# Sequence changes in a minibinder for a bacterial ester cyclase

The target is a bacterial ester cyclase.

Target sequence: MQDEYLDDTPGARKDLFRRLIELYALGDVDALRPLVAADYVGHTAAGDRDWAEFRQSILNFHQIFEYAPDSFIVEDQFVEGDKVATRMTAHVRSRETGEAMTMIGINLAVIRGGQIREEWNTWEMVGSPAKDGEGAADNASLSVRGASTSG

Starting binder sequence: SEEERERRREQEKIIPEVAALMMMNGYSLETVRAILELAIELVDGGNFFEFIARYSVRELVDELLAEYRR

Folding the sequences together gives this model.
């Protein structure tokens, strides 16, 4: 009856989240299922979702988009108690157009007993138009310049 | 015509970016499609920015779903 597994250490919680996003990027919802608690709640801008809704969102996303080979990059991660905070970059590609996009995300996850029980996340686009801040400044200058200068 | 072609190319780039962003933030594919279809019908250049400045994305989605699902 003694649990010798150390799935509740800070390191194990970080590792679990990294595994979750790897499986998310693969779209392997069957492999994800045992890592998600039965009473899982995901909090999103569009409202709360259970596992069934989360599973379907993964499948829908992968139907239209794919993650790049270096899709999730964990930029920073730390643990306090059973909560894991992760700052990450995601590289995403449209299957139809080949358009590559970059998003940054922040996730807070409650991880206990080798499973994610609850999470909050938010994402924003930082891709090609605003990737280096030139989008705002370039709108002021480049929109005037058009293609007229060099032909 | 060249100006129209470049504007069209820029618009085509934005659609998948908006779709991916909304889906990553929890919006369903059905909701994303409905919003993009409505935005295309309502936008005439500057009207798009005026439209989104009036609503948060969440408020817009809620209103569209209420009308669309009935």
């Amino acid at each position: 009856m003694q649990d010798e597994y150390l799935d509740d250490t800070p390191g194990a919680r970080k590792d679990l989240f990294r595994r979750l996003i790897e499986l998310y990027a693969l779209g392997d919802v069957d492999a994800l299922r045992p890592l998600v608690a039965a009473d899982y709640v995901g909090h999103t801008a569009a409202g709360d979702r259970d596992w069934a809704e989360f599973r379907q969102s993964i499948l829908n996303f992968h139907q239209i988009f794919e993650y790049a080979p270096d899709s999730f990059i964990v930029e920073d991660q730390f643990v306090e108690g059973d909560k894991v905070a992760t700052r990450m970059t995601a590289h995403v590609r449209s299957r139809e157009t080949g358009e590559a996009m970059t998003m940054i995300g922040i996730n807070l996850a409650v991880i206990r007993g080798g499973q994610i029980r609850e999470e909050w996340n938010t994402w924003e686009m930082v891709g090609s138009p605003a990737k280096d801040g030139e989008g705002a400044a370039d709108n002021a200058s480049l929109s005037v310049r058009g293609a007229s200068t060099s032909g | 015509s060249e100006e129209e072609r470049e504007r069209r190319r820029e618009q085509e780039k934005i659609i998948p970016e908006v779709a991916a962003l909304m889906m990553m933030n929890g919006y369903s594919l059905e909701t994303v499609r409905a919003i993009l279809e409505l935005a295309i019908e309502l936008v005439d250049g500057g009207n798009f920015f005026e439209f989104i400045a009036r609503y948060s994305v969440r408020e817009l989605v809620d209103e569209l779903l209420a009308e669309y699902r009935r």

All structures and binding outcomes described here were predicted by computation, and none was measured.

## Trial 1

With p.Pro16Met/p.Phe51Leu, predicted binding was much stronger than for the starting design, which could not be placed reliably on the target. Met16, in the binder's first helix, packed against target Phe65 and Ser94, while Leu51 in helix 3 met target Leu142. Proline lacks the backbone NH that a helix needs, so replacing it may have steadied helix 1 as well as supplying a hydrophobic contact, though the two mutations were not tested separately. This variant became the parent sequence.

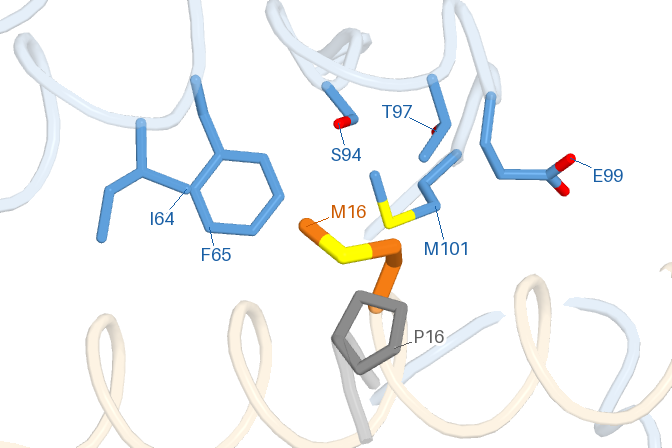
Close-up of p.Pro16Met near target Phe65, Ser94 and Met101, with the old side chain in gray, the new one in orange and target residues in blue. Each close-up shows one of several predicted models, with close polar atoms joined by dashes; some don't hold up in repeat predictions, and the text doesn't count them.

## Trial 2

The pair p.Leu29Ile/p.Tyr55Trp was predicted to destabilize the complex. In a binder loop, Tyr55 had packed against target Ala140 and Leu142 and hydrogen-bonded to the Leu142 backbone. Tryptophan, bulkier and without the hydroxyl, found no lasting partner. The binder shifted, and its Leu51 also left Leu142. Ile29 in helix 2 rested on target Ile64, which leucine had only grazed, but this apparently did not make up for the losses. The parent sequence was kept.

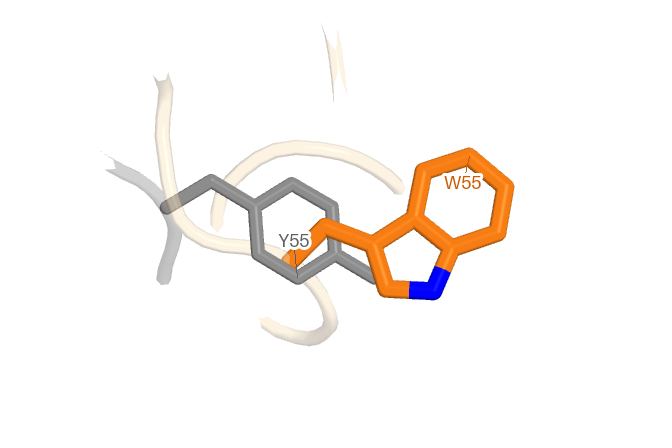
The p.Tyr55Trp site, with the old binder laid onto the new pose and no target residue near enough to draw.

## Trial 3

Introducing p.Glu17Pro/p.Leu21Gln made predicted binding far weaker, and both mutations were dropped. In binder helix 1, Pro17 still touched target Met101 and Met125. Gln21 kept leucine's contacts with target Met103 and Glu124 and added a hydrogen bond to the Met125 backbone. However, the pose moved, breaking the salt bridge from binder Arg58 to target Glu124. Proline may have distorted the helix, and a polar amide may have been a poor match for the methionine-rich surface.

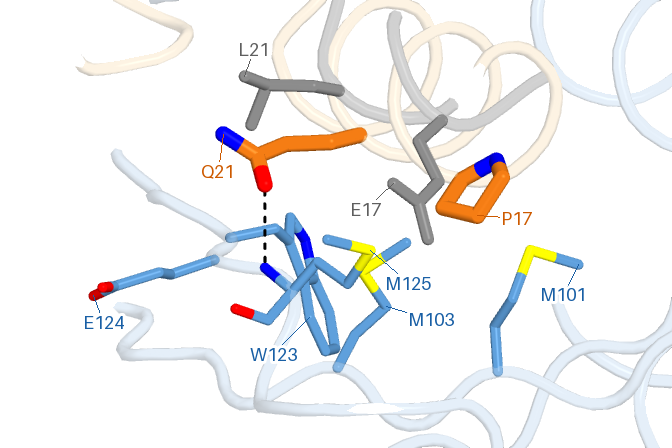
The p.Glu17Pro/p.Leu21Gln sites beside target Met101, Met103, Glu124 and Met125, with the old binder laid onto the new pose.

## Trial 4

The combination p.Tyr27Phe/p.Arg58Lys was computed to be strongly unfavorable. Phe27, in the loop after binder helix 1, lay against target Ala45 and Ala46 as tyrosine had. The clearer change was in helix 4, where Arg58 had formed a salt bridge with target Glu124 and a hydrogen bond to the Trp123 backbone. Lysine kept neither, and the binder moved. Arginine's broad guanidinium group can engage several acceptors at once, which may explain why positive charge alone did not preserve these contacts. The parent sequence stood.

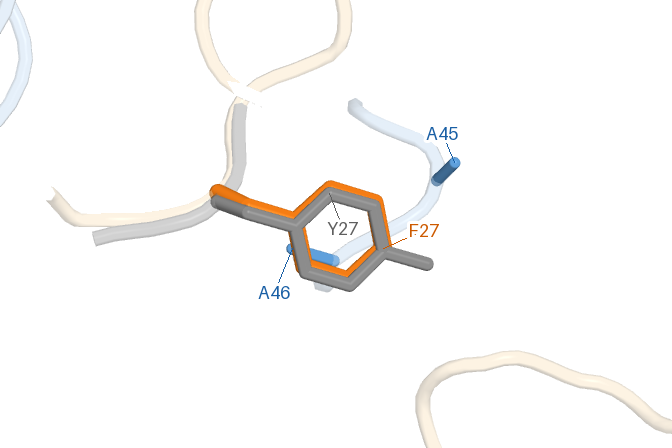
Close-up of p.Tyr27Phe with target Ala45 and Ala46.

## Trial 5

Predicted binding was weaker with p.Met16Leu/p.Arg58Lys, so neither mutation was retained. Binder Leu16 kept the contacts with target Phe65 and Ser94 and also reached Thr97 and Glu99. Lys58 again failed to hold the target, and the pose shifted. Two unfavorable variants sharing this lysine suggested that Arg58 mattered, although each carried a second mutation.

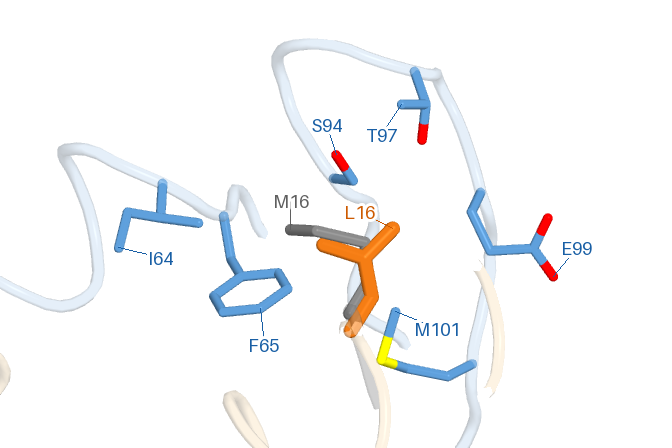
Close-up of p.Met16Leu among target Phe65, Ser94, Thr97 and Glu99.

## Trial 6

The mutations p.Ile52Ala/p.Ala53Arg were predicted to stabilize the complex and entered the parent sequence. Both lay in binder helix 3, at the edge of the interface. Ala52 gave up isoleucine's faint contact with target Pro129 and Ala130, and Arg53 only brushed target Lys131. Elsewhere, binder Glu67 gained a salt bridge with target Arg145. The local contacts did not explain the gain, which may have been indirect.

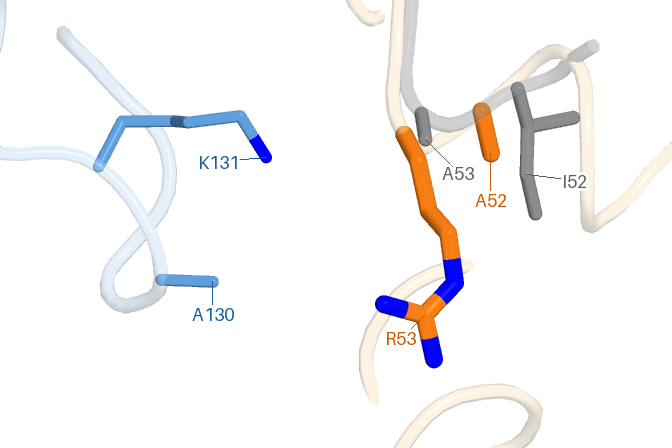
Close-up of p.Ile52Ala/p.Ala53Arg near target Ala130 and Lys131.

## Trial 7

For p.Ala20Lys/p.Phe48Tyr, predicted binding was much weaker, and the variant was discarded. It had no reliable placement on the target. Ala20 in binder helix 1 had nestled against target Phe65 and Met101, whereas Phe48 in helix 3 had hardly touched target Val144. The likelier cause was therefore the long, charged lysine at a snug hydrophobic site, though an effect of tyrosine could not be excluded.

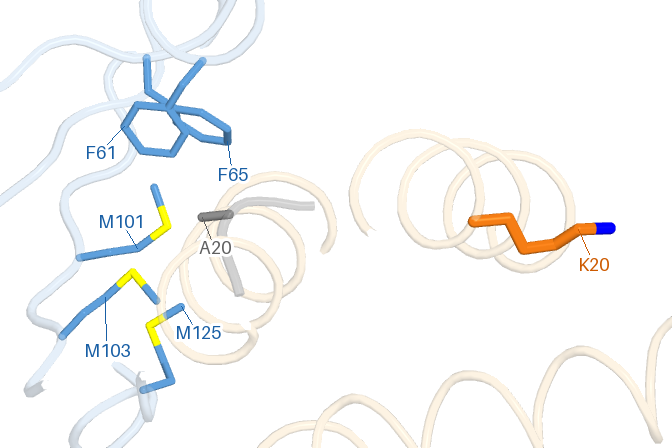
The p.Ala20Lys variant laid onto the earlier design's pose, beside target Phe61, Phe65, Met101 and Met103.

## Trial 8

Combining p.Met16Asn/p.Leu60Arg was predicted to destabilize the complex severely, leaving the parent sequence in place. Binder Asn16 traded methionine's packing on target Phe65 and Ser94 for hydrogen bonds to Thr97 and Glu99. In helix 4, Arg60 lost leucine's light touch on target Leu142. As the pose changed, binder Leu42, Leu51 and Tyr55 also lost their hold on target Leu142 or Val144. The new hydrogen bonds apparently could not offset so much lost packing.

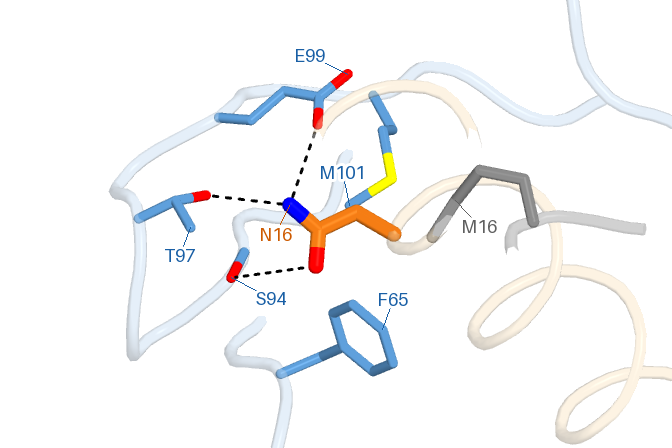
The p.Met16Asn site near target Phe65, Ser94, Thr97 and Glu99, with the old binder laid onto the new pose.

## Trial 9

The pair p.Leu42Glu/p.Ala52Val was computed to be unfavorable and was set aside. Leu42 in binder helix 2 had packed on target Val144. Glutamate did not, and binder Glu63 lost its contact with the same valine. Binder position 52 had no persistent target contact as either alanine or valine. Replacing a hydrophobic partner of Val144 with a charge was a plausible cause, as was valine's lower helix propensity.

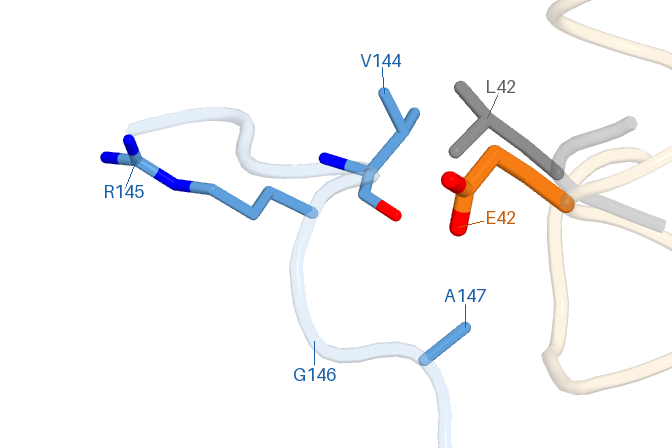
Close-up of p.Leu42Glu with target Val144, Arg145, Gly146 and Ala147.

## Trial 10

Predicted binding became stronger with p.Glu41Pro/p.Glu63Ile, which formed the next parent sequence. Neither new residue contacted the target steadily: position 41 in binder helix 2 had not done so before, and Ile63 in helix 4 gave up glutamate's packing on target Leu142 and Val144.

The binder settled differently, releasing the contacts of its Leu42, Leu51 and Tyr55 with those residues near the target's C terminus. In helix 1, Lys13 gained a salt bridge to target Glu99, Ala19 met Val144 and Leu21 reached Trp123. The benefit seemed to come from this repositioning, and neither mutation could be credited alone.

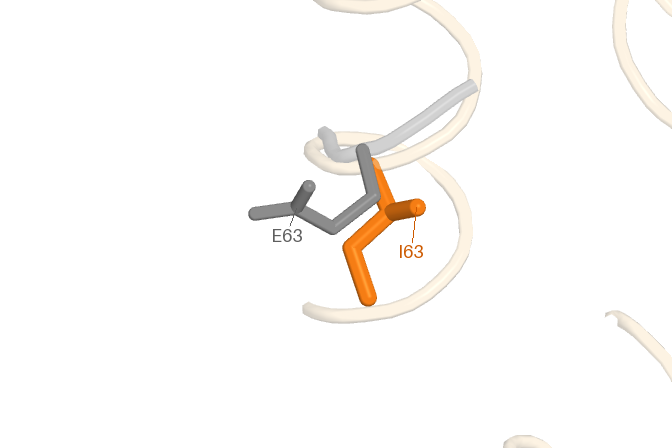
The p.Glu63Ile site, with the old binder laid onto the new pose and no target residue within drawing range.

## Trial 11

With p.Met16Ala/p.Gly46Tyr, the complex was predicted to be less stable, and the parent sequence was retained. Binder Met16 had packed on target Phe65, Ser94 and Val144, but alanine only skimmed Phe65, Ser94 and Met101. The binder shifted and lost the salt bridge from its Lys13 to target Glu99. Alanine was probably too short to fill the site. Binder position 46 stayed off the target, although replacing a flexible loop glycine could have strained the fold.

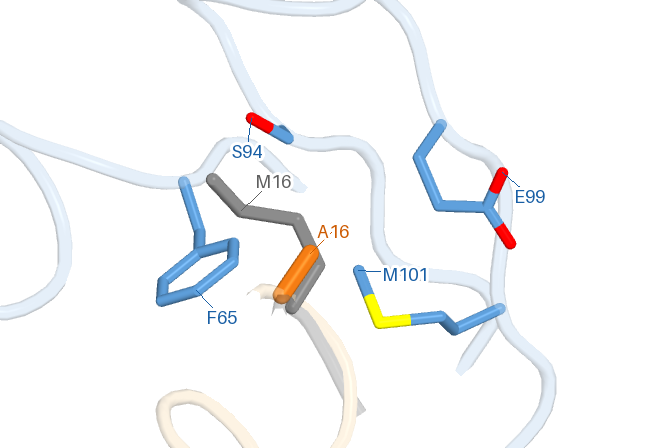
The p.Met16Ala site beside target Phe65, Ser94, Glu99 and Met101, with the old binder laid onto the new pose.

## Trial 12

The mutations p.Met16Asp/p.Glu17Gln were computed to be favorable and were carried forward. Binder Asp16 preserved the packing on target Phe65 and Ser94 while hydrogen-bonding to Ser94 and Thr97, whose hydroxyls are good partners for a carboxylate. The earlier Asn16 had made hydrogen bonds without that packing.

Binder Glu17 had sat near the like charge of target Glu99. Neutral Gln17 hydrogen-bonded to it instead, kept the contacts with target Met101 and Met125, and reached Pro129. In the adjusted pose, binder Ala52, Val57 and Leu60 also gathered on Pro129, while Lys13 lost its salt bridge and Ala19 left target Val144.

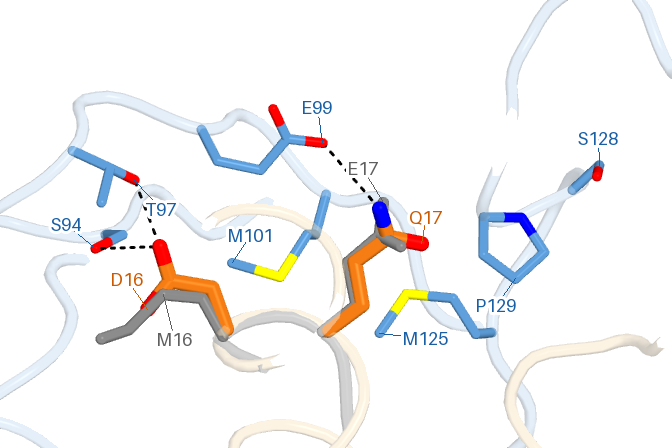
The p.Met16Asp/p.Glu17Gln sites near target Ser94, Thr97, Glu99 and Pro129, with the old binder laid onto the new pose.

## Trial 13

Predicted binding weakened with p.Met23Leu/p.Tyr27Leu, and the variant went no further. Met23 in binder helix 1 had lain across target Asn60, Phe61 and Ile64, whereas branched leucine touched Phe61 and Phe65. Binder Leu27 reached target Ala46 but, unlike tyrosine, missed Ala45. The pose shifted, separating binder Met24 from target Phe72 and breaking the backbone hydrogen bond between binder Asn25 and target Ala45. Shape seemed to matter here as well as hydrophobicity.

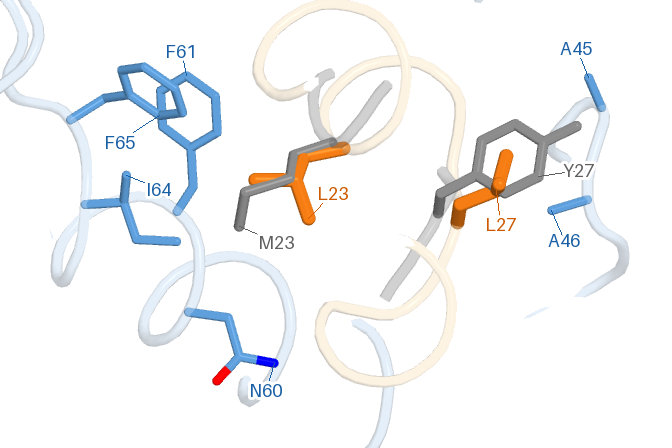
Close-up of p.Met23Leu/p.Tyr27Leu with target Ala45, Ala46, Asn60, Phe61, Ile64 and Phe65.

## Trial 14

The pair p.Ala52Val/p.Arg53Leu was predicted to destabilize the complex greatly and was rejected. Binder Ala52 had packed on target Pro129, and Arg53 had lightly touched Ala130 and Glu134. Neither replacement held a contact. As the binder moved, its Gln17 lost the hydrogen bond to target Glu99, Met24 left Phe72 and Val57 left Met125. Both variants containing Val52 had fared worse, hinting that a β-branched side chain suited this helical position poorly, though it was never tested alone.

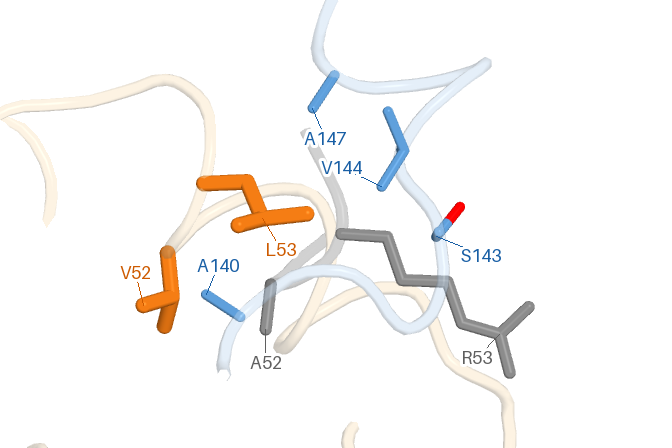
The p.Ala52Val/p.Arg53Leu sites with target Ala140, Ser143, Val144 and Ala147, and the old binder laid onto the new pose.

## Trial 15

Predicted binding was essentially unchanged by p.Gln17Glu/p.Thr31Val, so the parent sequence remained. Binder Glu17 still packed on target Met101 and Met125, but lost the Pro129 contact and faced Glu99 with a like charge in place of a hydrogen bond. Position 31 in binder helix 2 stayed clear of the target. The neutral outcome suggested that the hydrogen bond contributed little.

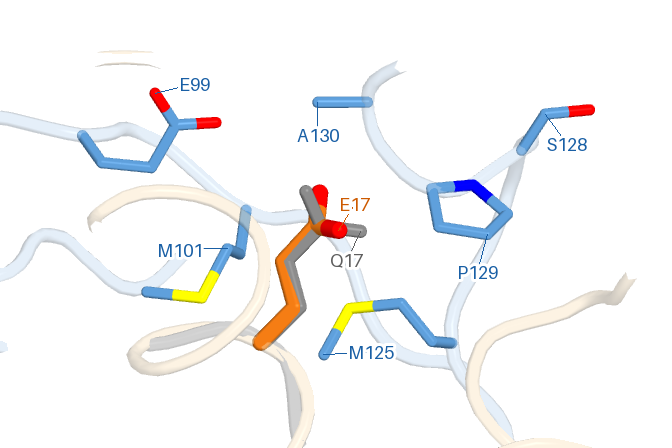
The p.Gln17Glu site near target Glu99, Met101, Met125 and Pro129, with the old binder laid onto the new pose.

## Trial 16

The combination p.Gln17Glu/p.Arg53Lys was computed to be about neutral and was not adopted. Binder Glu17 again kept the two methionine contacts without bonding to target Glu99, and Lys53 skimmed the target around Ala130 much as arginine had. Binder Ala52 and Leu60 slipped off target Pro129 with no evident cost. Since glutamate at position 17 was tolerated twice, the gain in trial 12 probably owed more to Asp16.

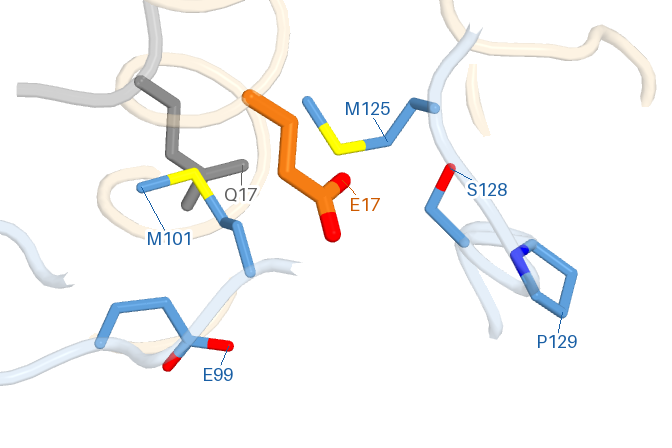
Close-up of p.Gln17Glu with target Glu99, Met101, Met125 and Pro129.

## The resulting design

The best design was the parent sequence established in trial 12. It differed from the start by p.Pro16Asp/p.Glu17Gln/p.Glu41Pro/p.Phe51Leu/p.Ile52Ala/p.Ala53Arg/p.Glu63Ile, and had far stronger predicted binding and a confidently modelled interface.

Final binder sequence: SEEERERRREQEKIIDQVAALMMMNGYSLETVRAILELAIPLVDGGNFFELARRYSVRELVDILLAEYRR

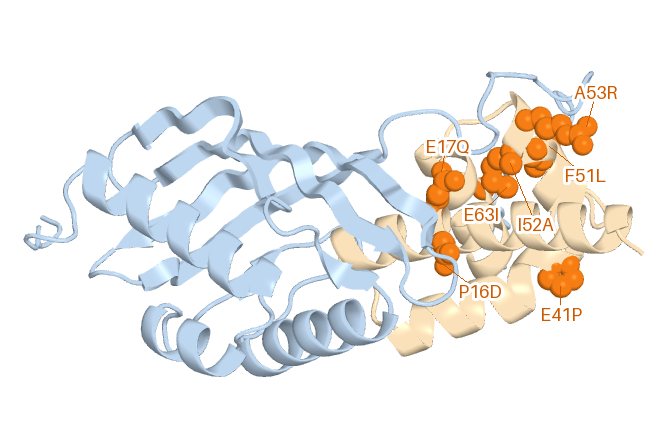
The whole final complex, with the target in pale blue, the binder in pale orange and side chains that differ from the start as orange spheres.

## What the predictions favor

The predictions favored a binder that laid helix 1 across the target's aromatic and methionine-rich surface. This face carried a small Ala20 against target Phe65 and Met101, and a hydrophobic Leu21 against target Trp123 and Met125. Flexible methionines followed, with binder Met23 on target Asn60, Phe61 and Ile64, and binder Met24 on target Phe61, Phe72, Met103 and Trp123.

At the polar rim, the preferred residue at binder position 16 was aspartate, which both packed and hydrogen-bonded to target Ser94 and Thr97. Position 17 accepted glutamine or glutamate. Binder Asn25 bonded to the backbones of target Ala45 and Trp123, aromatic Tyr27 covered target Ala45 and Ala46, and Arg58 paired with target Glu124. Nonpolar Ala52, Val57 and Leu60 of the binder met target Pro129, though some of those contacts appeared dispensable, as did the early ones with target Leu142 and Val144.

Because mutations came in pairs, the cautions are inferences. In the binder, the predictions argued against proline at 16 or 17, alanine at 16, a large charged residue at 20, a polar one at 21, leucines at 23 and 27 together, valine at 52 and lysine in place of Arg58.